# A nanobody against a Halarsenatibacter nucleotidyltransferase domain

How can one binder satisfy both an oily surface and a charged one? This site, on the polymerase beta nucleotidyltransferase domain-containing protein of Halarsenatibacter silvermanii, sets a helix rich in aromatic side chains beside strands and loops rich in aspartate. Covering the helix calls for a close nonpolar fit, while covering an aspartate means replacing the water around it with polar partners.

All structures and binding effects described here are computed predictions, not measurements.

The target sequence is: MKNVIPRDHQDQVDKAVEILKEAGCDEIYVYGSILDKDKESSDIDLAVKGCPPDKFFKVYSELMFALDYPVDLIDLDRDKDFAEYLMSKGKLLNVS

The starting nanobody (VHH) is: EVQLVESGGGLVQAGGSLRLSCVASGITDDLLLVAWYRQPPGNERDWVATIFDDVIRYADSVKGRFTVSRDNAKNTLYLQMNSLEPEDTATYYCWDKKRYIWGQGTLVTVSS

Here is the predicted structure of the unmutated complex.
């Protein structure tokens, strides 16, 4: 099944990508309920690789202020078990 | 060193309430970015809520039922859980997202 970001969220995801790239994050992904067409959720769950560790706190706060929807950010380099799970199940959508 | 300890979990009937605490020790500066997560038995971890300074964000599944608050004098975050449902059954963790430190978790069981 093709993962599709809902149209009302696409502008928000695009804004998040710009913020994360400016902070120096190499790979940016979306996961969670936003990718599931059968679930009604406004949450934006973001995951990154290659983000400078000293920038993670600042960029997360920027996302919380910039986005209109609830946002969570995880660092796949520091959460390796969850990263392996999401990758093995194809539950990550690259939006870099 | 910095440590987080969750407490306040237990068994509660559906529709009931619990308040969880997350106490931080070894802190030399404020807890500025902390999140609550939960892991249902045998399932993957779910994000619940995040607090940064005075800004609080909740996952849609808990919005309106759960409230986060902070007591900086005690280095403590609280998660007030109301209108609990069986699907809220999970081990609840607080997570300092700046320092990447998890607590050991506190189990919440919501029975029908």

Numbering runs sequentially along each chain, without an antibody scheme. Every edit is in the binder, and each candidate is compared with the template, the best design up to that point.

## The edge of CDR2

Binder R57, in CDR2, hydrogen-bonds to the backbone of target M64. How does predicted affinity change with R57Q?

Predicted affinity rises, and this candidate becomes the template. Q57 lies against target M64 and P70 and hydrogen-bonds to the backbone of V71. A shorter, neutral amide may suit this spot because it can pair with backbone without tucking a charge against nonpolar groups. The gain comes despite the loss of salt bridges from binder E44 and R45 to target K91 and D79.

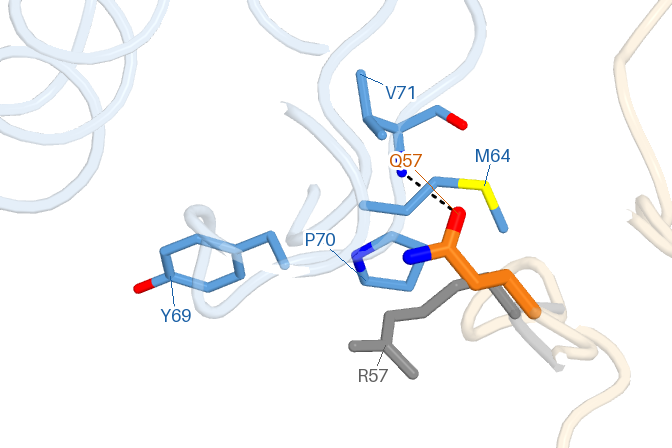
R57Q beside target M64, Y69, P70 and V71, with the old side chain gray, the new one orange and target residues blue, as in all the close-ups. Dashes in these pictures mark polar contacts in a single prediction; the text counts only contacts that most of the models share.

## The CDR loops across helix and strand

Binder L33 in CDR1 rests on target F57 and Y60, Y58 in CDR2 grazes target D43 and P70, and Y100 in CDR3 lies on target D75 and R78. Is it true that L33E/Y58W/Y100I would impair recognition?

True: predicted recognition is severely impaired, and the template stays. The candidate has no reliable docked arrangement. Placing a carboxylate against aromatic rings is a plausible cost, but the three edits cannot be judged separately.

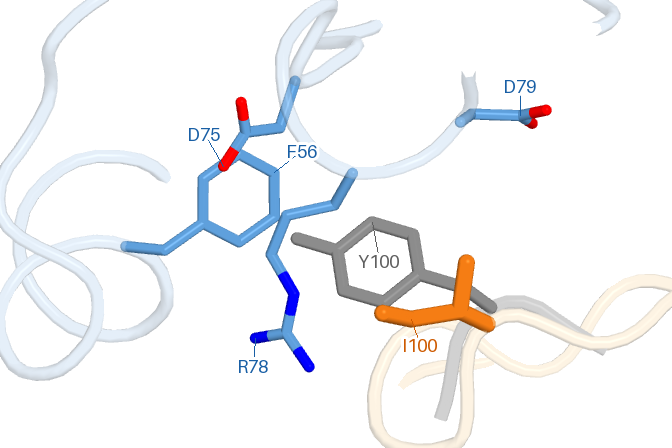
Y100I laid onto the template's pose, near target F56, D75, R78 and D79.

Binder T50 in CDR2 lightly brushes target Y60 and D72. In CDR3, K98 touches target F57, while K97 lies along target Y60, forms a salt bridge with D72 and hydrogen-bonds to the L73 backbone. Can I order T50I/K97R/K98N without worrying about losing binding?

No, predicted binding drops sharply, and the edits are discarded. The complex cannot be placed with confidence. Arginine keeps the charge of K97 but has a broader tip that may fit poorly, although either other edit could be responsible.

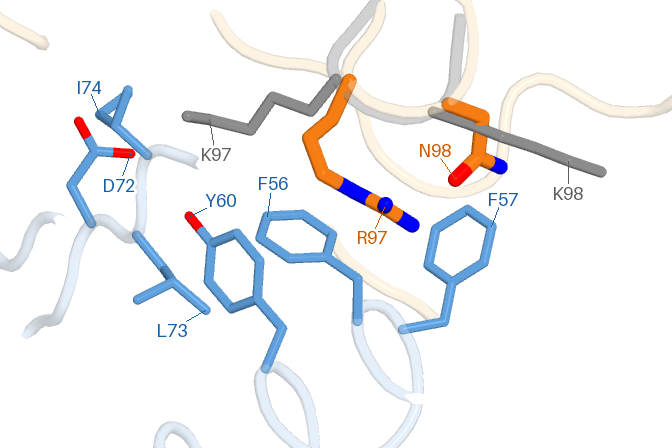
K97R and K98N laid onto the template's pose, with target F56, F57, Y60, D72, L73 and I74.

Binder L33 sits against the rings of target F57 and Y60. Does L33I sacrifice binding strength?

Yes, a great deal of predicted strength is lost, so leucine stays. No trustworthy binding pose emerges. Isoleucine has the same volume as leucine but branches nearer the backbone, which suggests that shape matters here as well as hydrophobicity.

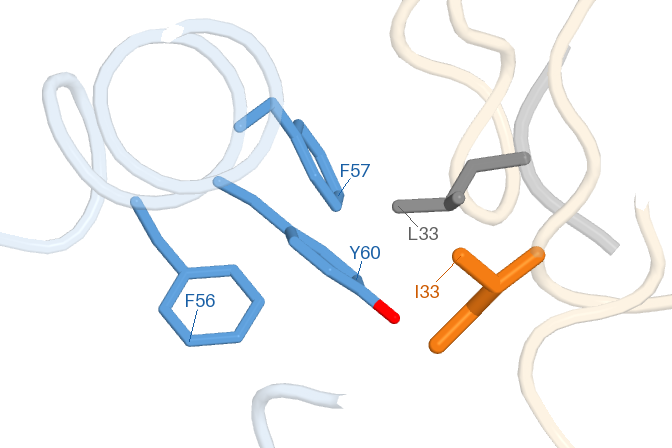
L33I beside target F56, F57 and Y60.

Binder K97 touches target Y60 and pairs its ammonium group with D72 and the L73 backbone. What happens to predicted affinity with K97E?

It falls steeply, with no convincing pose, and the template is unchanged. Glutamate would face the like charge of target D72 and could not donate a hydrogen bond to the backbone, a likely double penalty.

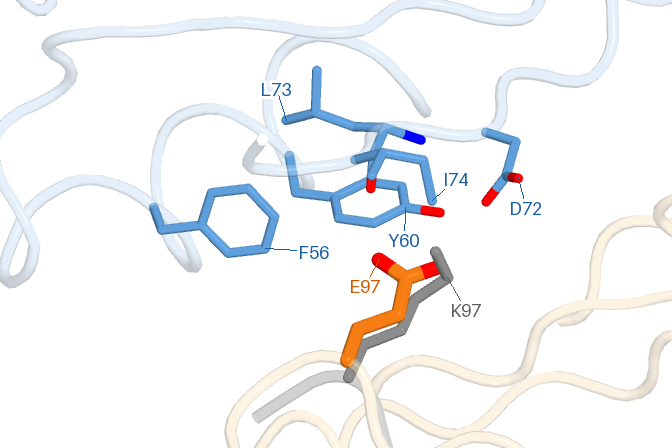
K97E laid onto the template's pose, among target F56, Y60, D72, L73 and I74.

The same binder lysine offers its hydrocarbon stem to target Y60 and its charged tip to D72 and L73. Would it be true to say that K97F impairs recognition?

It would: recognition is predicted to be far poorer, and K97 is retained. The docking is again uncertain. Phenylalanine brings no charge repulsion, so the result hints that the lysine's polar bonds are valuable in themselves, though the ring's bulk could also interfere.

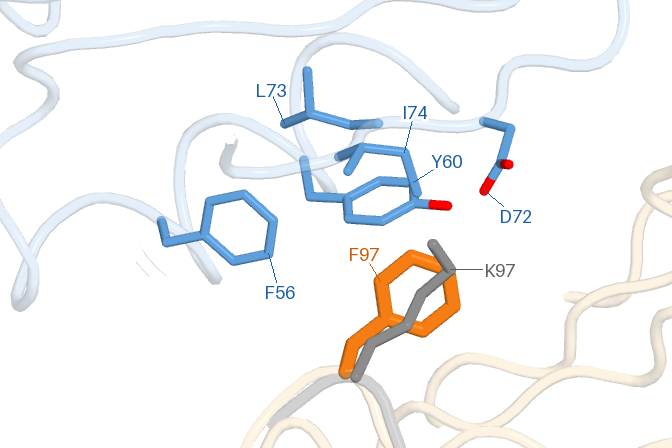
K97F laid onto the template's pose, among target F56, Y60, D72, L73 and I74.

## The aromatic helix and its rim

Binder F52, in CDR2, covers target F57, Y60, S61 and M64. Can I order F52I and expect to keep binding?

Yes, binding is predicted to improve, and F52I is carried forward. I52 reaches the same target residues with less bulk. Nearby, binder L32 regains target F57 and L33 reaches F56, while K98 leaves F57. The smaller side chain may let CDR1 settle more closely against the helix.

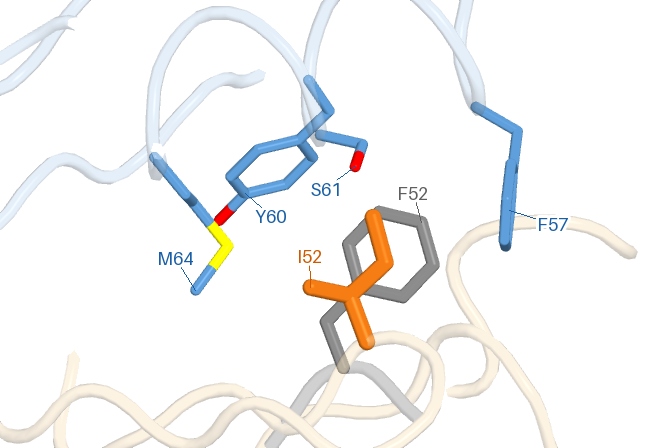
F52I against target F57, Y60, S61 and M64.

Binder L33 now contacts target F56, F57 and Y60. Is binding strength sacrificed by L33F?

Yes, predicted strength falls heavily, and the template keeps leucine. No dependable pose is found. An aromatic ring seems chemically suited to these partners, so one possibility is that the surrounding side chains in this template cannot accommodate it.

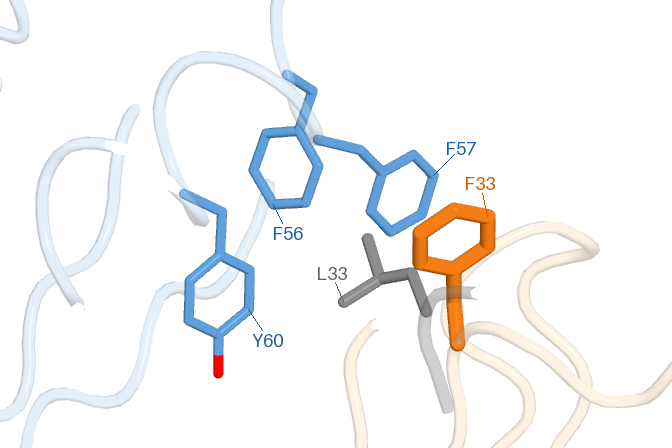
L33F beside target F56, F57 and Y60.

Binder K98, in CDR3, now makes only glancing contact with target R78. What change in predicted affinity results from K98E?

Predicted affinity rises, and E98 joins the template. It lies against target F57, and its backbone hydrogen-bonds to R78, taking over from the backbone of binder R99. Removing a positive charge near that arginine may help, although no new salt bridge appears.

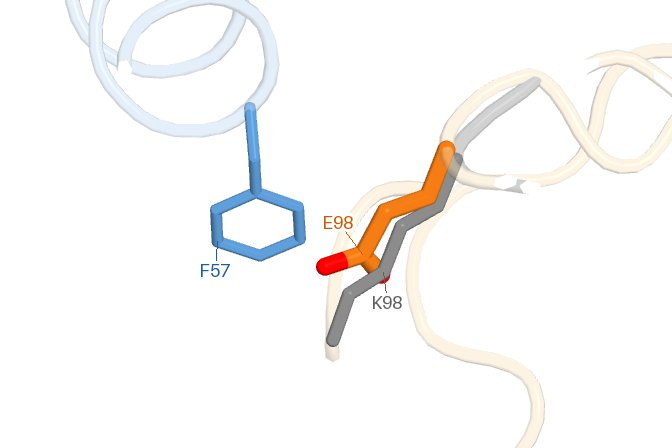
K98E next to target F57.

Binder L33 touches target F56, F57 and Y60; binder I52 touches target F57, Y60, S61 and M64; and binder V55, in CDR2, touches target M64. True or false: L33F/I52V/V55S would impair recognition?

False: predicted recognition improves, and all three edits are carried forward. F33 meets the same aromatic residues as the leucine did, V52 gives up only target S61, and S55 still touches M64.

L33F alone was strongly disfavored earlier, so its effect appears to depend on context. Smaller residues at binder positions 52 and 55 may make room for the ring, but E98 has also arrived since then, and no single edit can take the credit.

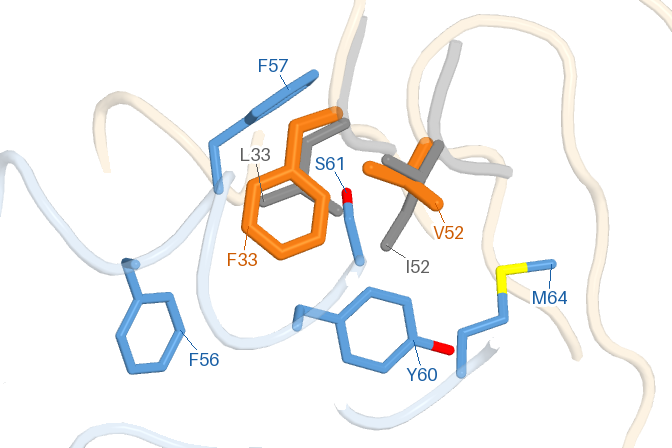
I52V and L33F with target F56, F57, Y60, S61 and M64.

Binder F33 nestles against target F56, F57 and Y60. Can I order F33Y without risking binding?

No, a large drop in binding is predicted, and F33 stays. Y33 keeps target F57 but loses F56 and Y60, and binder Y100 loses its hold on target D75. The added hydroxyl probably lacks either room or a polar partner, displacing the ring.

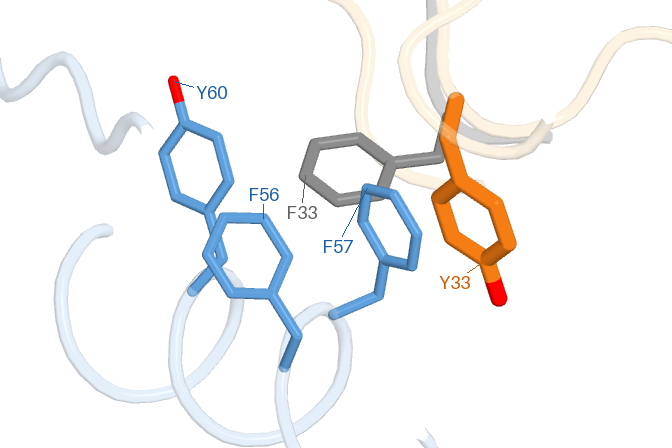
F33Y beside target F56, F57 and Y60.

With binder F33 still contacting target F56, F57 and Y60, does F33H sacrifice binding strength?

Yes, predicted strength declines, though less than with tyrosine, and the edit is dropped. H33 touches only target F57. Its smaller, more polar ring is probably a poorer match for this nonpolar cluster.

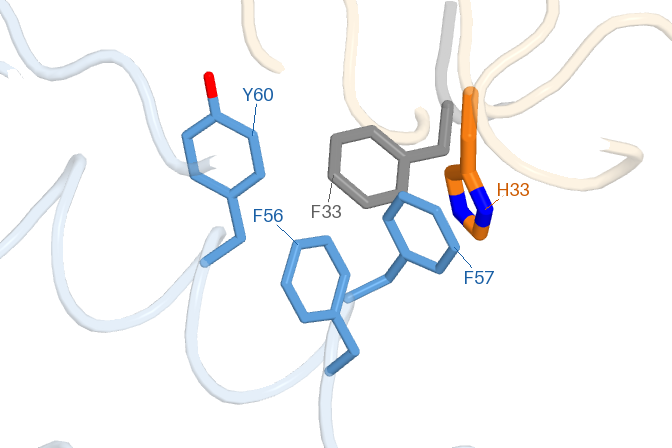
F33H beside target F56, F57 and Y60.

## The margins and center of the site

Binder R99, in CDR3, only skims target R78. How does predicted affinity respond to R99Q?

It falls sharply, so R99 remains. Q99 makes equally faint contact with target R78, and the direct contacts do not explain the loss. Neighboring binder Y100 loses its hydrogen bond to the target D75 backbone, which may point to an indirect effect on the loop.

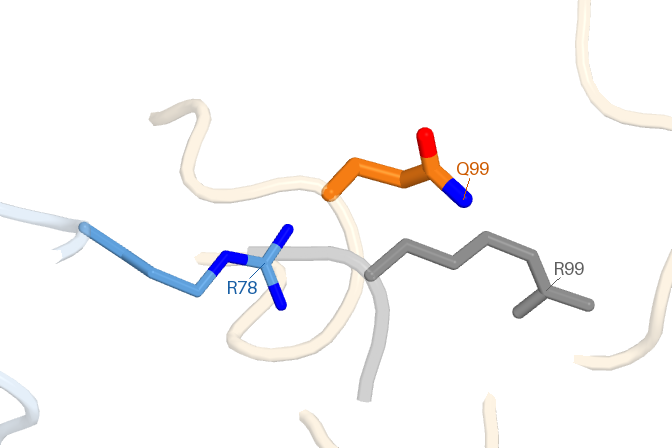
R99Q near target R78.

Binder D53, in CDR2, leans on target F57. Is it true that D53G would impair recognition?

Not true: predicted recognition stays about level, and with no clear gain the template keeps D53. Glycine hardly reaches target F57, so the aspartate's contact with that ring seems to contribute little.

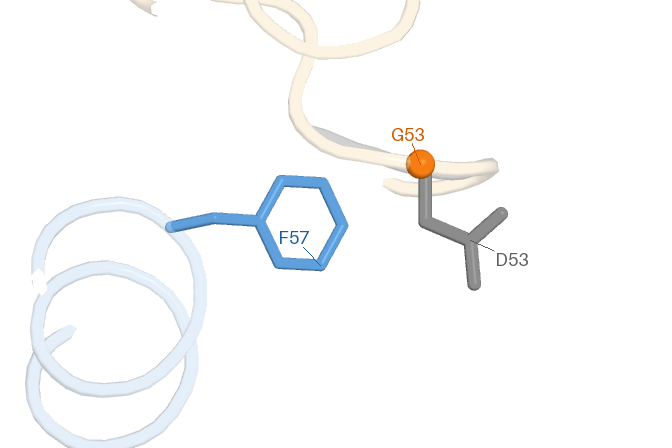
D53G near target F57.

Binder F33 spans target F56, F57 and Y60. Can I order F33I without concern for binding?

No, binding is expected to weaken, and phenylalanine is kept. I33 touches all three target residues, so the list of partners does not explain the difference. A flat ring may cover them more fully than a branched chain. Unlike the earlier isoleucine candidate, this one does dock, again suggesting that the neighbors matter.

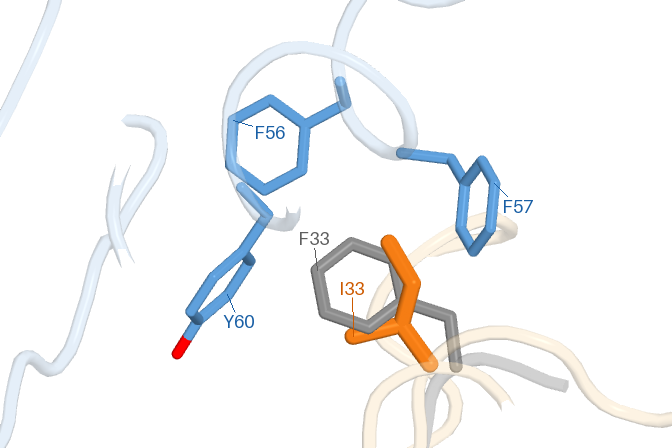
F33I against target F56, F57 and Y60.

## CDR3 along the acidic strand

Binder K97 holds its salt bridge to target D72 and its hydrogen bond to the L73 backbone. Does K97L cost binding strength?

Yes, the predicted cost is large, and lysine stays. L97 rests on target Y60 but makes neither polar bond, and binder F33 loses target F56 and Y60. The lysine may therefore help position the aromatic contacts as well as making its own.

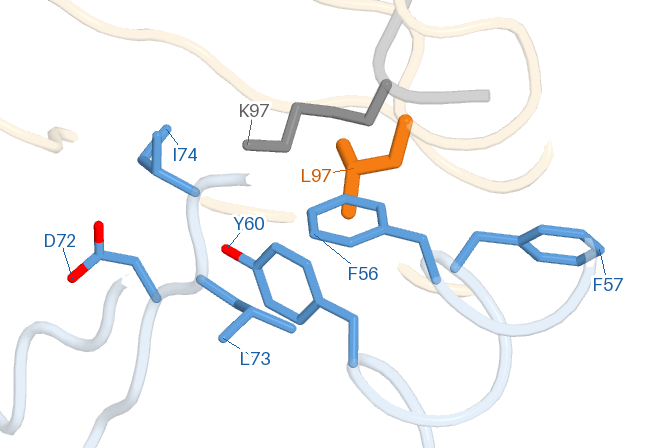
K97L among target F56, F57, Y60, D72, L73 and I74.

Binder Y100 lies against target F56, D75, R78 and D79 and hydrogen-bonds to the D75 backbone. How does Y100F change predicted affinity?

Predicted affinity falls steeply, and the template keeps tyrosine. F100 still touches target D75, R78 and D79 but loses the hydrogen bond and F56, while the backbone of binder E98 releases target R78. Only a hydroxyl has been removed, so that group probably anchors this part of CDR3.

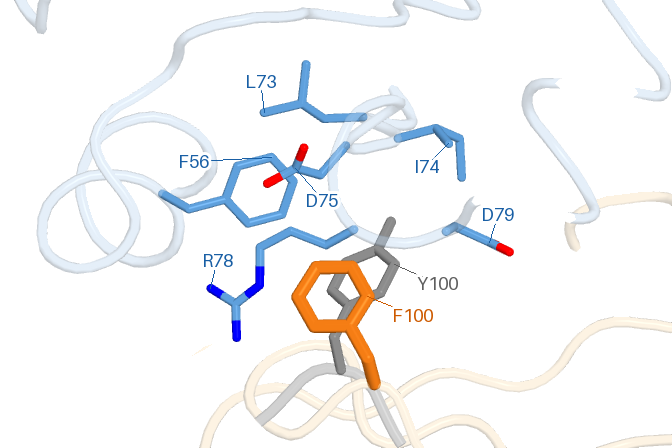
Y100F among target F56, L73, I74, D75, R78 and D79.

Binder K97 extends to target D72 and the L73 backbone. Is it true that K97M would impair recognition?

True: predicted recognition suffers greatly, and the edit is set aside. M97 turns to target F57 and Y60, the polar bonds vanish, and binder F33 again loses target F56 and Y60. Methionine is long and unbranched like lysine, so the missing ammonium group is the likeliest cause.

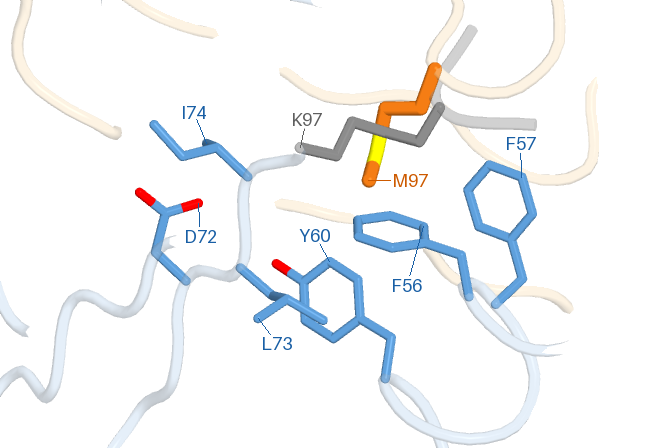
K97M among target F56, F57, Y60, D72, L73 and I74.

## The whole interface

The best design overall carries L33F/F52V/V55S/R57Q/K98E. It is predicted to bind far better than the starting nanobody, with a confidently modelled interface.

Its sequence is: EVQLVESGGGLVQAGGSLRLSCVASGITDDLLFVAWYRQPPGNERDWVATIVDDSIQYADSVKGRFTVSRDNAKNTLYLQMNSLEPEDTATYYCWDKERYIWGQGTLVTVSS

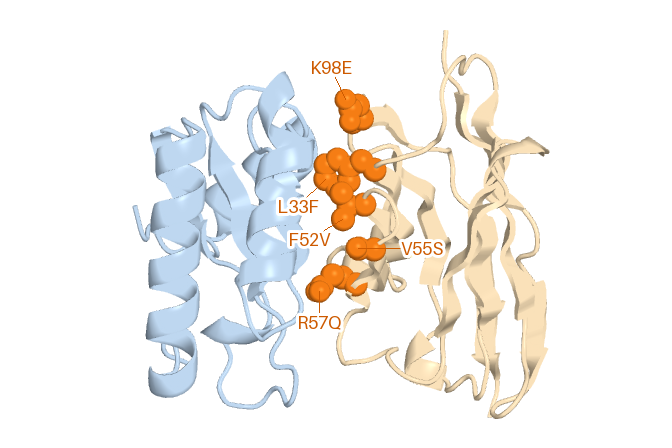
The final complex, with the target pale blue, the binder pale orange and the side chains that differ from the start as orange spheres.

On the target helix, the predictions favor closely fitted nonpolar side chains. Binder F33 covers target F56, F57 and Y60 when accompanied by V52, S55 and E98, and these positions are best considered together. In that setting, tyrosine, histidine and isoleucine all fare worse at 33. At binder position 52, a compact aliphatic residue is preferred to phenylalanine.

Along the target strand, the predictions favor precise hydrogen bonding: binder K97 to target D72 and the L73 backbone, binder Y100 to the D75 backbone, and neutral binder Q57 to the V71 backbone. Binder framework residues Y37, E44, R45, W47 and D60 add contacts, but their importance is untested.

At the rim, binder position 98 prefers glutamate to lysine, position 53 tolerates glycine, and R99 is worth keeping despite its faint contact. Above all, the predictions argue against an acidic or nonpolar residue at binder position 97, removal of the Y100 hydroxyl, and a polar ring at position 33.